A glutamate on a loop near the target's N-terminus met a whole stretch of the starting nanobody's CDR2. The target was an HTH LytTR-type domain-containing protein from Paenibacillus alvei, possibly just one domain of it. All structures and binding outcomes described here were computed, and none came from an assay.

Target sequence: MKITVSIDPSGEEGLIMISVKNVLYLEYEKSVNRVLVHTRYHHYFLPGPTKFWVTGLNNSGFFLRFVDRTNAVNLQNILRIDKTRKSITFKGSTKTCVISRRMLNQIVDEFMKIK

Starting nanobody (VHH): QVQLQESGGGLVQAGGSLRLSCAASGNVSSLNVTGWYRQAPGKERELVASIFKRGYLNYADSVKGRFTISRDNAKNTVYLQMNSLKPEDTAVYYCAAAPILRANDGNDGGLKYDYWGQGTQVTVSS

A model of the two together, with the target as the first chain:
Amino acid sequence: MKITVSIDPSGEEGLIMISVKNVLYLEYEKSVNRVLVHTRYHHYFLPGPTKFWVTGLNNSGFFLRFVDRTNAVNLQNILRIDKTRKSITFKGSTKTCVISRRMLNQIVDEFMKIK
Amino acid sequence: QVQLQESGGGLVQAGGSLRLSCAASGNVSSLNVTGWYRQAPGKERELVASIFKRGYLNYADSVKGRFTISRDNAKNTVYLQMNSLKPEDTAVYYCAAAPILRANDGNDGGLKYDYWGQGTQVTVSS
Repeated sequence: MKITVSIDPSGEEGLIMISVKNVLYLEYEKSVNRVLVHTRYHHYFLPGPTKFWVTGLNNSGFFLRFVDRTNAVNLQNILRIDKTRKSITFKGSTKTCVISRRMLNQIVDEFMKIK
Repeated sequence: QVQLQESGGGLVQAGGSLRLSCAASGNVSSLNVTGWYRQAPGKERELVASIFKRGYLNYADSVKGRFTISRDNAKNTVYLQMNSLKPEDTAVYYCAAAPILRANDGNDGGLKYDYWGQGTQVTVSS
């Protein structure tokens, strides 16, 4: 499945299509009022709200989960969860995402289920 | 067609600075993105920085705050100012450009580039 994203927050640099399988996590970026779409070495933009995209992608066969108020991770791209640091590392990337204390056990449980 | 010529590489001590230049010739007005990539021995080529037609800038996390990409449209030249250089910045640096924005699909979710320079060596000694 592919989604259309913008290069920049306003869309002035144009749109491209990316494969959802390459999405590591979604992040709401308040300074530009946009959803950041994180890939291995890059990021792109979607209009909000983040919940719209999480719901839509999950109902399209993906496994996105909120890990705090602003970040939703693609469980299928998680390399490892560090319970002490409450952080997620991703396959093929140096990017990391922090998990709230409240969500940690749920995210670990759901990650183990999709293995 | 577009031709890209990198210059400004060399040997520098850690903490030093270099400025790379990418001179473009040919149908330059068609370009929507120009970027700098680097490849160290035994590693994959990775994005360093990119500049888009309307001025949007993108940087790899590893170089933010140290490197600045800029453009001089009168000279059809894109620059990479590299400050606070580290030994891990040692690589061949390539200029790349594309007239059509598209994903490098099936790989890392980055952009696909049509034109590449020959590369310039940057070596940072400790």

Residues were numbered sequentially along each chain, without an antibody numbering scheme. The glutamate was target Glu13. Elsewhere, the binder's CDR3 reached the target's Thr39–Tyr44 segment, while binder Glu44 and Asp105 formed salt bridges with target Arg40 and Lys2, respectively. Each candidate was made by mutating the current lead, initially the starting nanobody, and its mutations were carried forward only if it improved on that lead.

## Candidate 1: all three CDRs

The mutations p.Ser30Lys + p.Asn58Met + p.Asp108Gln left predicted binding about the same. CDR1 position 30 made no stable contact with either side chain. In CDR2, Met58 packed against target His42 and Tyr44, where asparagine had only grazed His42 and His43. In CDR3, Gln108 stayed against target Arg40 but lost aspartate's backbone hydrogen bond to it and the packing on Tyr41. Gains and losses may have cancelled.

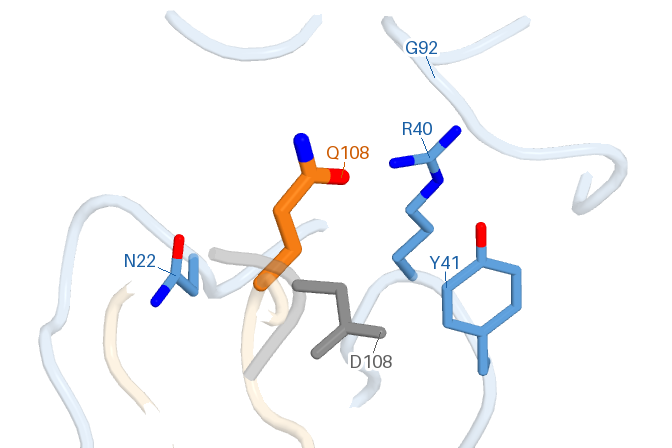
Mutation p.Asp108Gln near target Arg40 and Tyr41, with the old side chain gray, the new one orange and target residues blue. Dashes in these pictures mark polar contacts in a single prediction; some don't hold up in repeat predictions, and the text doesn't count them.

## Candidate 2: positions 58 and 108

With p.Asn58Met + p.Asp108Gln alone, the predicted effect was again neutral, suggesting that Lys30 had mattered little. Met58 rested on target His42, and Gln108 kept the backbone bond to Arg40 but not the Tyr41 contact. As in candidate 1, binder Tyr56 lost its packing on target Phe45.

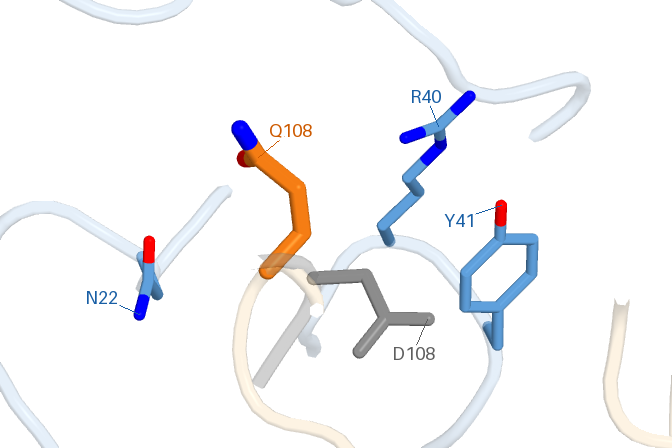
Mutation p.Asp108Gln beside target Asn22, Arg40 and Tyr41.

## Candidate 3: positions 32 and 58

The model rated p.Asn32Lys + p.Asn58Asp about as likely to bind as the current lead. Lys32, in CDR1, found no steady partner, and Asp58 brushed target His42 and His43 as asparagine had. Backbone bonds from binder Asp108 and Gly109 to target Arg40 and Thr39 disappeared without evident cost.

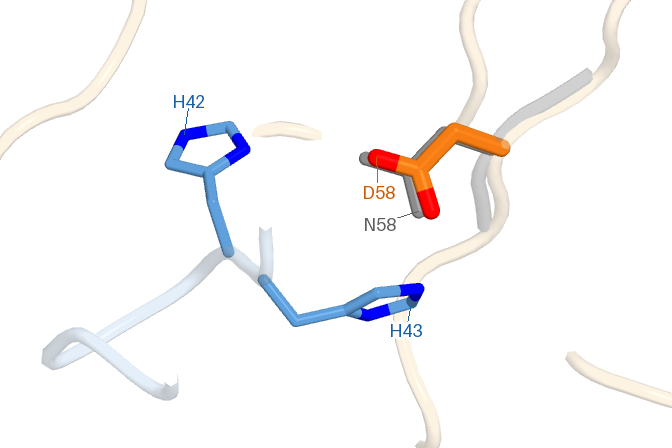
Mutation p.Asn58Asp near target His42 and His43.

## Candidate 4: neighbours in CDR2

For p.Phe52Lys + p.Lys53Glu, the predicted effect was strongly negative. Phe52 had packed on target Ile7 and Glu13, and the Lys53 backbone had bonded to Glu13. The mutant could not be placed reliably, so any explanation was tentative: lysine may have suited the nonpolar Ile7 poorly, or Glu53 may have repelled Glu13.

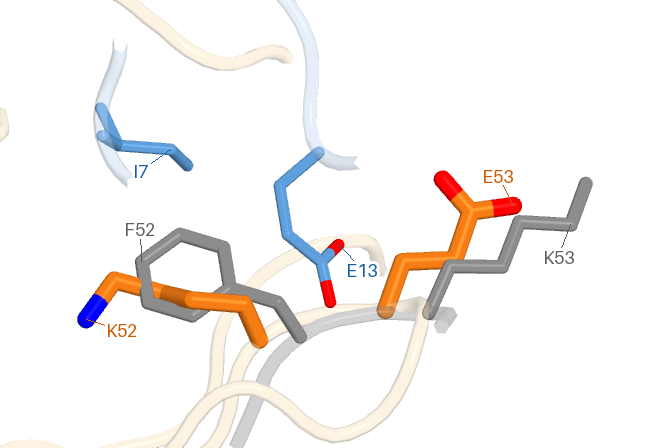
Mutations p.Phe52Lys + p.Lys53Glu with target Ile7 and Glu13.

## Candidate 5: CDR1 and CDR3

Predicted binding was essentially unchanged by p.Val33Ala + p.Ile100Arg + p.Lys112Tyr. None of these positions held a steady target contact before or after, which probably explained the tolerance for changes in size and charge.

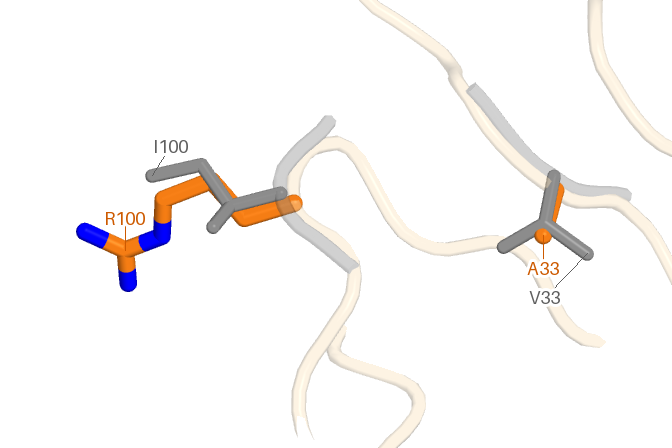
Mutations p.Val33Ala + p.Ile100Arg, with no target residue near enough to draw.

## Candidate 6: positions 52, 109 and 111

The combination p.Phe52Asn + p.Gly109Thr + p.Leu111Trp was much less likely to bind, by the model, and gave no dependable complex. In CDR3, the Gly109 backbone had bonded to target Thr39 and Tyr44, while Leu111 lay loosely near Ile7, Ile16, His42 and Tyr44. Larger residues may have crowded this surface, although the replacement of Phe52 could also have contributed.

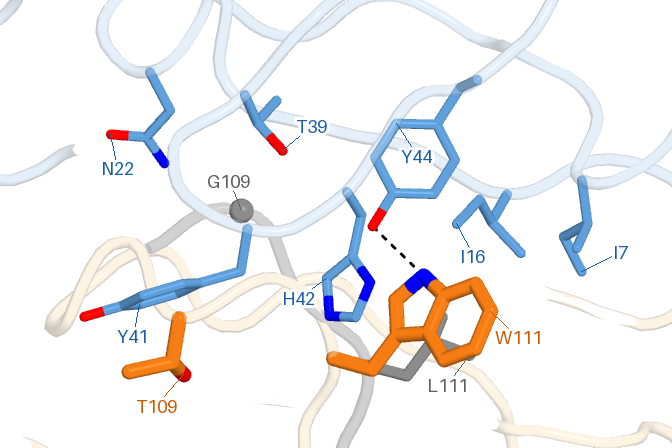
Mutations p.Leu111Trp + p.Gly109Thr among target residues including Ile16, Thr39, His42 and Tyr44.

## Candidate 7: positions 58 and 103

Carrying p.Asn58Met + p.Ala103Gly, this candidate was predicted to bind more tightly and became the current lead. Met58 replaced asparagine's glancing contacts with packing on target Ile7 and Tyr44, suitable partners for a flexible, nonpolar side chain. CDR3 position 103 gave up its packing on Ile18 and only skimmed Ile16 and Met17. Glycine may have let the loop settle differently, but neither mutation was tested alone.

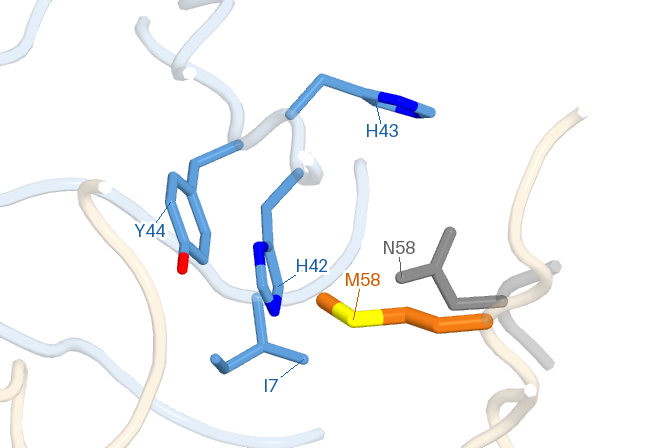
Mutation p.Asn58Met among target Ile7, His42, His43 and Tyr44.

## Candidate 8: two glycines

The predicted effect of p.Gly55Tyr + p.Gly106Ser was negative. Both positions kept their backbone hydrogen bonds, 55 in CDR2 to target Glu13 and 106 in CDR3 to Asn22, so contacts did not explain the decline. Glycine permits backbone angles that other residues disfavor, and either loop might have been strained.

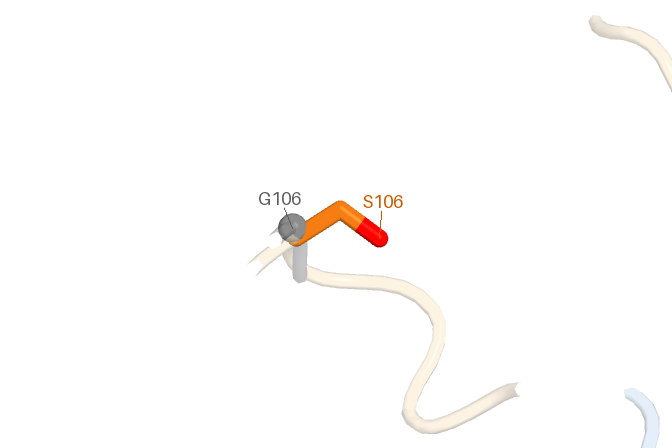
Mutation p.Gly106Ser, with no target residue within drawing range.

## Candidate 9: positions 58 and 109

With p.Met58Asn + p.Gly109Pro, the nanobody was predicted to bind far more weakly. Asn58 lost the packing on target Ile7 and Tyr44. Pro109 lay against Asn22, Thr39 and Arg40 but lacked glycine's bonds to Thr39 and Tyr44, and neighbouring binder residues Gly106 and Asp108 lost backbone bonds too. Proline is rigid and has no amide hydrogen to donate, so it plausibly disrupted the whole turn.

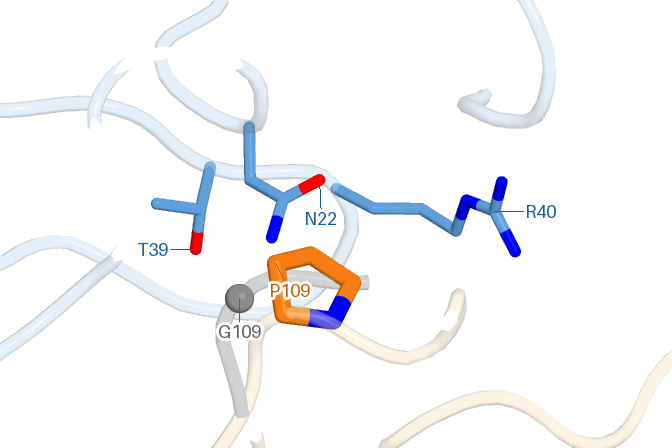
Mutation p.Gly109Pro against target Asn22, Thr39 and Arg40.

## Candidate 10: positions 52, 56 and 108

A large negative effect was predicted for p.Phe52His + p.Tyr56Asn + p.Asp108Asn, whose binding mode remained unresolved. Tyr56 had covered target Ile7, Asp8, Pro9 and Glu13, a surface that asparagine was probably too small to span. Phe52 and Asp108 had also been in contact with the target, so the loss could not be assigned to one position.

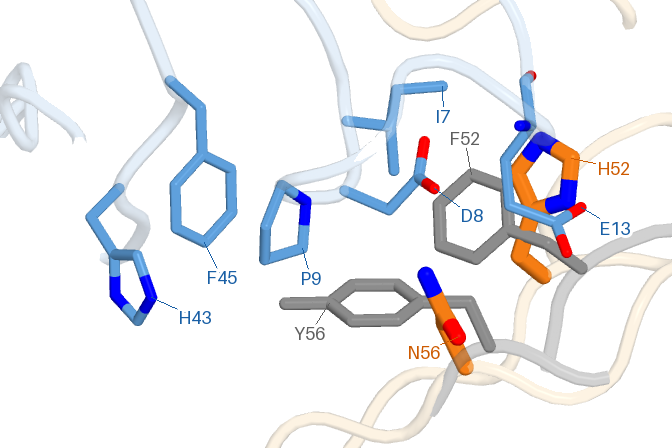
Mutations p.Tyr56Asn + p.Phe52His near target Ile7, Asp8, Pro9 and Glu13.

## Candidate 11: positions 32 and 58 revisited

The pair p.Asn32Arg + p.Met58Asn made no appreciable difference to predicted binding. Arg32 gained a hydrogen bond to the backbone of target Glu13, while Asn58 lost methionine's packing and merely brushed His43. Either the new bond compensated or Met58 contributed little. Both readings pointed toward proline as the main problem in candidate 9.

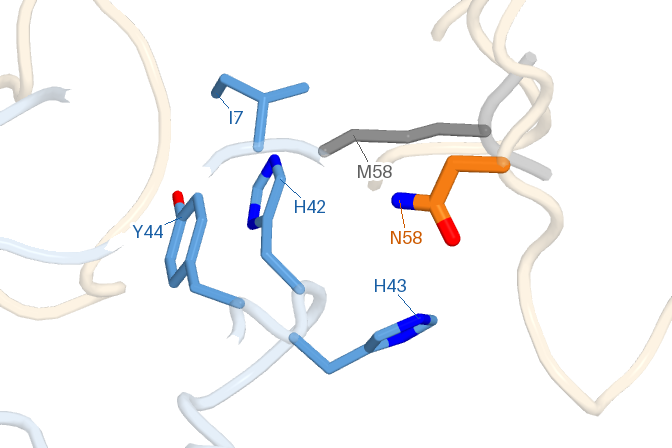
Mutation p.Met58Asn near target Ile7, His42, His43 and Tyr44.

## Candidate 12: positions 56 and 106

By the model, p.Tyr56Ile + p.Gly106Ser made binding much less likely. Ile56 retained target Asp8 and Glu13 but no longer reached Ile7 or Pro9, and binder Met58 also lost Ile7. Ser106 kept the backbone bond to Asn22. A branched side chain seemed a poor substitute for the broad aromatic ring, though serine may have shared the cost.

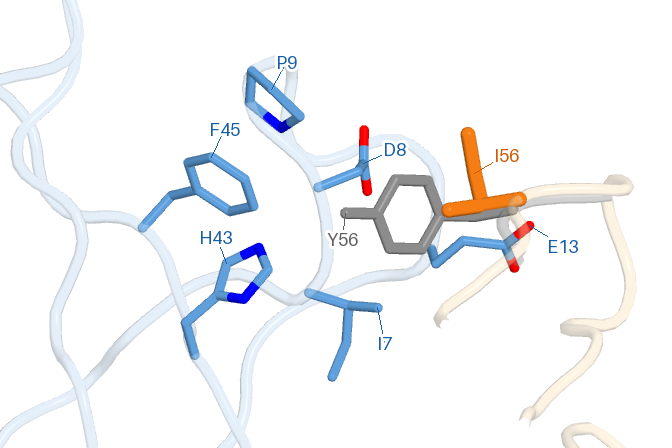
Mutation p.Tyr56Ile beside target Ile7, Asp8, Pro9 and Glu13.

## Candidate 13: positions 52, 101 and 113

For p.Phe52Ala + p.Leu101Ser + p.Tyr113Asn, the predicted effect was positive, and this candidate became the current lead. Ala52 still touched target Glu13 but not Ile7. In CDR3, Ser101 only grazed Ile16, and position 113 remained without steady contact.

Binder Tyr56 and Met58 also left Ile7, and Met58 left Tyr44, but the framework gained packing: Tyr37 on target Tyr41 and His42, and Glu44 on Gly92. Smaller side chains may have allowed the nanobody to reseat, with Asp108 now hydrogen-bonding along the target's Thr39–Tyr44 segment. No mutation could be credited individually, but Phe52 was evidently dispensable in this combination.

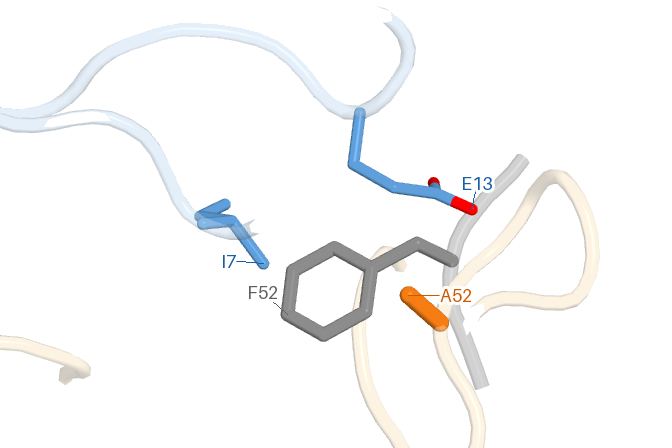
Mutation p.Phe52Ala with target Ile7 and Glu13.

## Candidate 14: positions 54, 110 and 111

Much weaker binding was predicted for p.Arg54Met + p.Gly110Arg + p.Leu111Ile. Met54 preserved the contacts with target Glu13 but removed a positive charge beside it. Arg110 only skimmed Tyr44, and Ile111 kept Tyr44 while losing His42. Framework packing on Tyr41 and His42 thinned, and binder Asp105 lost a bond to Ser19, suggesting that added bulk or altered branching had displaced CDR3.

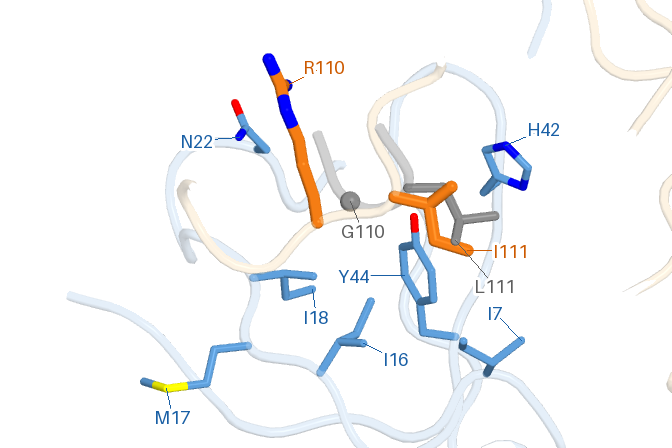
Mutations p.Leu111Ile + p.Gly110Arg near target Ile16, Ile18, His42 and Tyr44.

## Candidate 15: positions 50, 103 and 108

The variant p.Ser50Leu + p.Gly103Ser + p.Asp108Pro was less likely to bind, by the model. Positions 50 and 103 stayed marginal, near target His42 and Lys2 respectively. Asp108 had bonded to Thr39, Tyr44 and the backbone from Arg40 to His42, whereas proline held no lasting contact. That loss was the likeliest cause, and renewed packing of binder Tyr56 on target Ile7 did not make up for it.

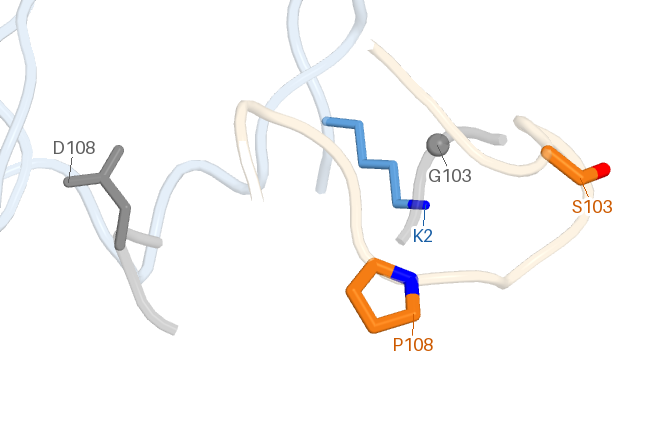
Mutations p.Asp108Pro + p.Gly103Ser with target Lys2, the old binder superposed on the new pose.

## Candidate 16: positions 56, 108 and 111

The predicted effect of p.Tyr56Arg + p.Asp108Asn + p.Leu111Ile was sharply negative, and no trustworthy pose emerged. The mutations removed the ring lying on target Pro9 and Phe45, neutralized the aspartate and reshaped the side chain on His42 and Tyr44. Acidic target Asp8 and Glu13 might have suited arginine, but any such attraction was apparently insufficient.

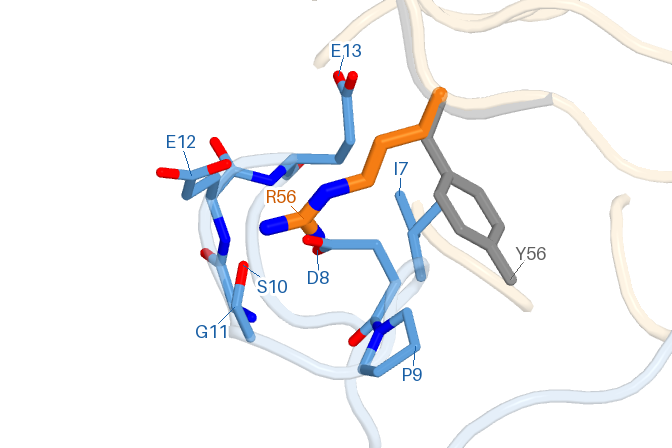
Mutation p.Tyr56Arg near target Asp8, Pro9 and Glu13, with the variant superposed on the earlier design's pose.

## Candidate 17: positions 101 and 108

With p.Ser101Leu + p.Asp108Gln, binding was predicted to weaken. Leu101 found no stable contact, and Gln108 kept only packing on target Tyr41, losing aspartate's hydrogen bonds. Glutamine had been tolerated in candidates 1 and 2, perhaps because Asp108 was then less extensively bonded. Restoring leucine may also have undone part of candidate 13's gain.

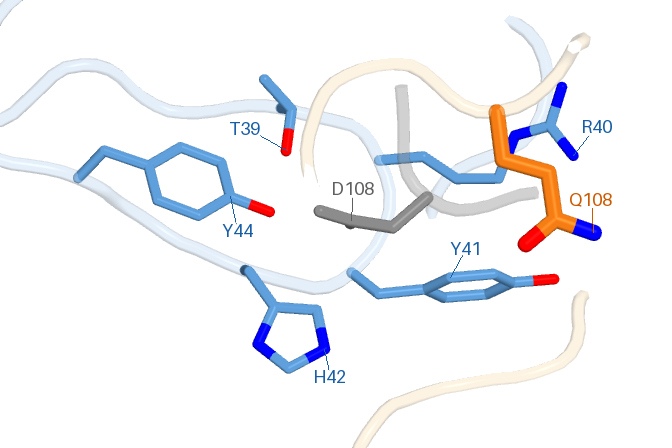
Mutation p.Asp108Gln beside target Thr39, Arg40, Tyr41, His42 and Tyr44.

## Candidate 18: positions 55 and 108

The model made p.Gly55Tyr + p.Asp108Glu far less likely to bind. Tyr55 kept its backbone bond to target Glu13, but binder Lys53 lost its own. Glu108 retained the negative charge yet only skirted target Asn22 and Thr39 to Tyr41. Its extra methylene probably put the carboxylate out of register, although Tyr55 had also appeared in the weakened candidate 8.

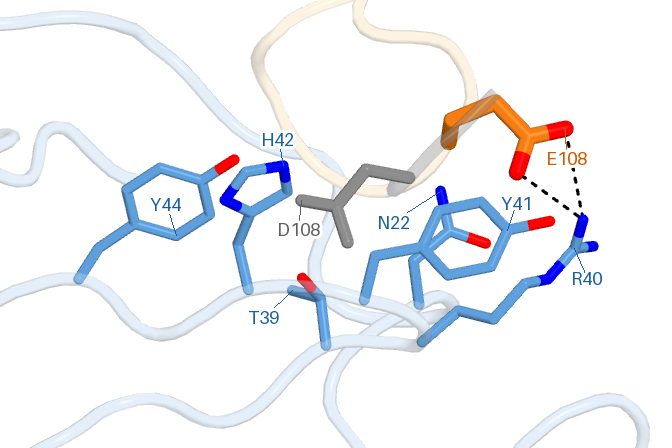
Mutation p.Asp108Glu near target Asn22, Thr39, Arg40, Tyr41, His42 and Tyr44.

## The resulting design

Candidate 13 was the best overall, carrying p.Phe52Ala + p.Asn58Met + p.Leu101Ser + p.Ala103Gly + p.Tyr113Asn. It was predicted to bind more tightly than the starting nanobody, through a confidently modelled interface.

Final sequence: QVQLQESGGGLVQAGGSLRLSCAASGNVSSLNVTGWYRQAPGKERELVASIAKRGYLMYADSVKGRFTISRDNAKNTVYLQMNSLKPEDTAVYYCAAAPISRGNDGNDGGLKNDYWGQGTQVTVSS

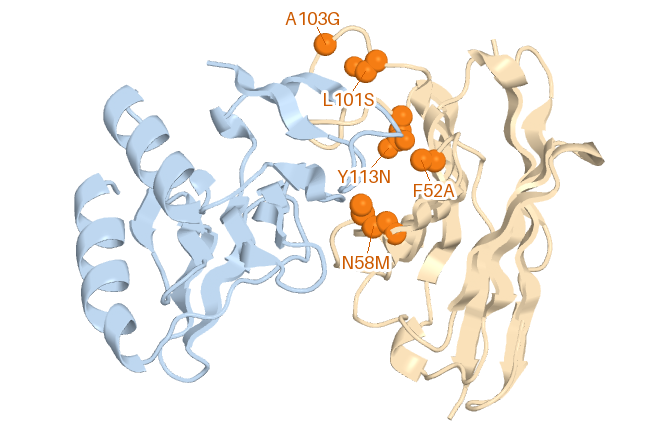
The final complex, with the target pale blue, the binder pale orange and side chains that differ from the start as orange spheres.

## What the target wanted from a binder

The predictions favored two anchoring regions, although mutations were always tested in combination. At target Glu13, the binder's backbone from position 53 to 56 supplied hydrogen bonds, with glycine preferred at 55 and aromatic Tyr56 covering Asp8, Pro9 and Phase-matched neighbours aside, Phe45. At the target's Thr39–Tyr44 segment, the preference was for a short carboxylate at binder position 108, glycines at 109 and 110, and Leu111 against His42 and Tyr44.

Binder Tyr37, Arg45, Leu47 and Met58 added packing around target Tyr41 and His42, and binder Asp105 bonded to target Ser19 and Asn22. Small residues at 52, 101 and 103 accompanied the predicted gains, while changes at 30, 32, 33, 100 and 112 appeared largely neutral. The combinations to avoid, by the model, were those that replaced Tyr56, put lysine, asparagine or histidine at 52, added bulk or proline at the loop glycines, or altered Asp108 once its hydrogen-bond network had formed.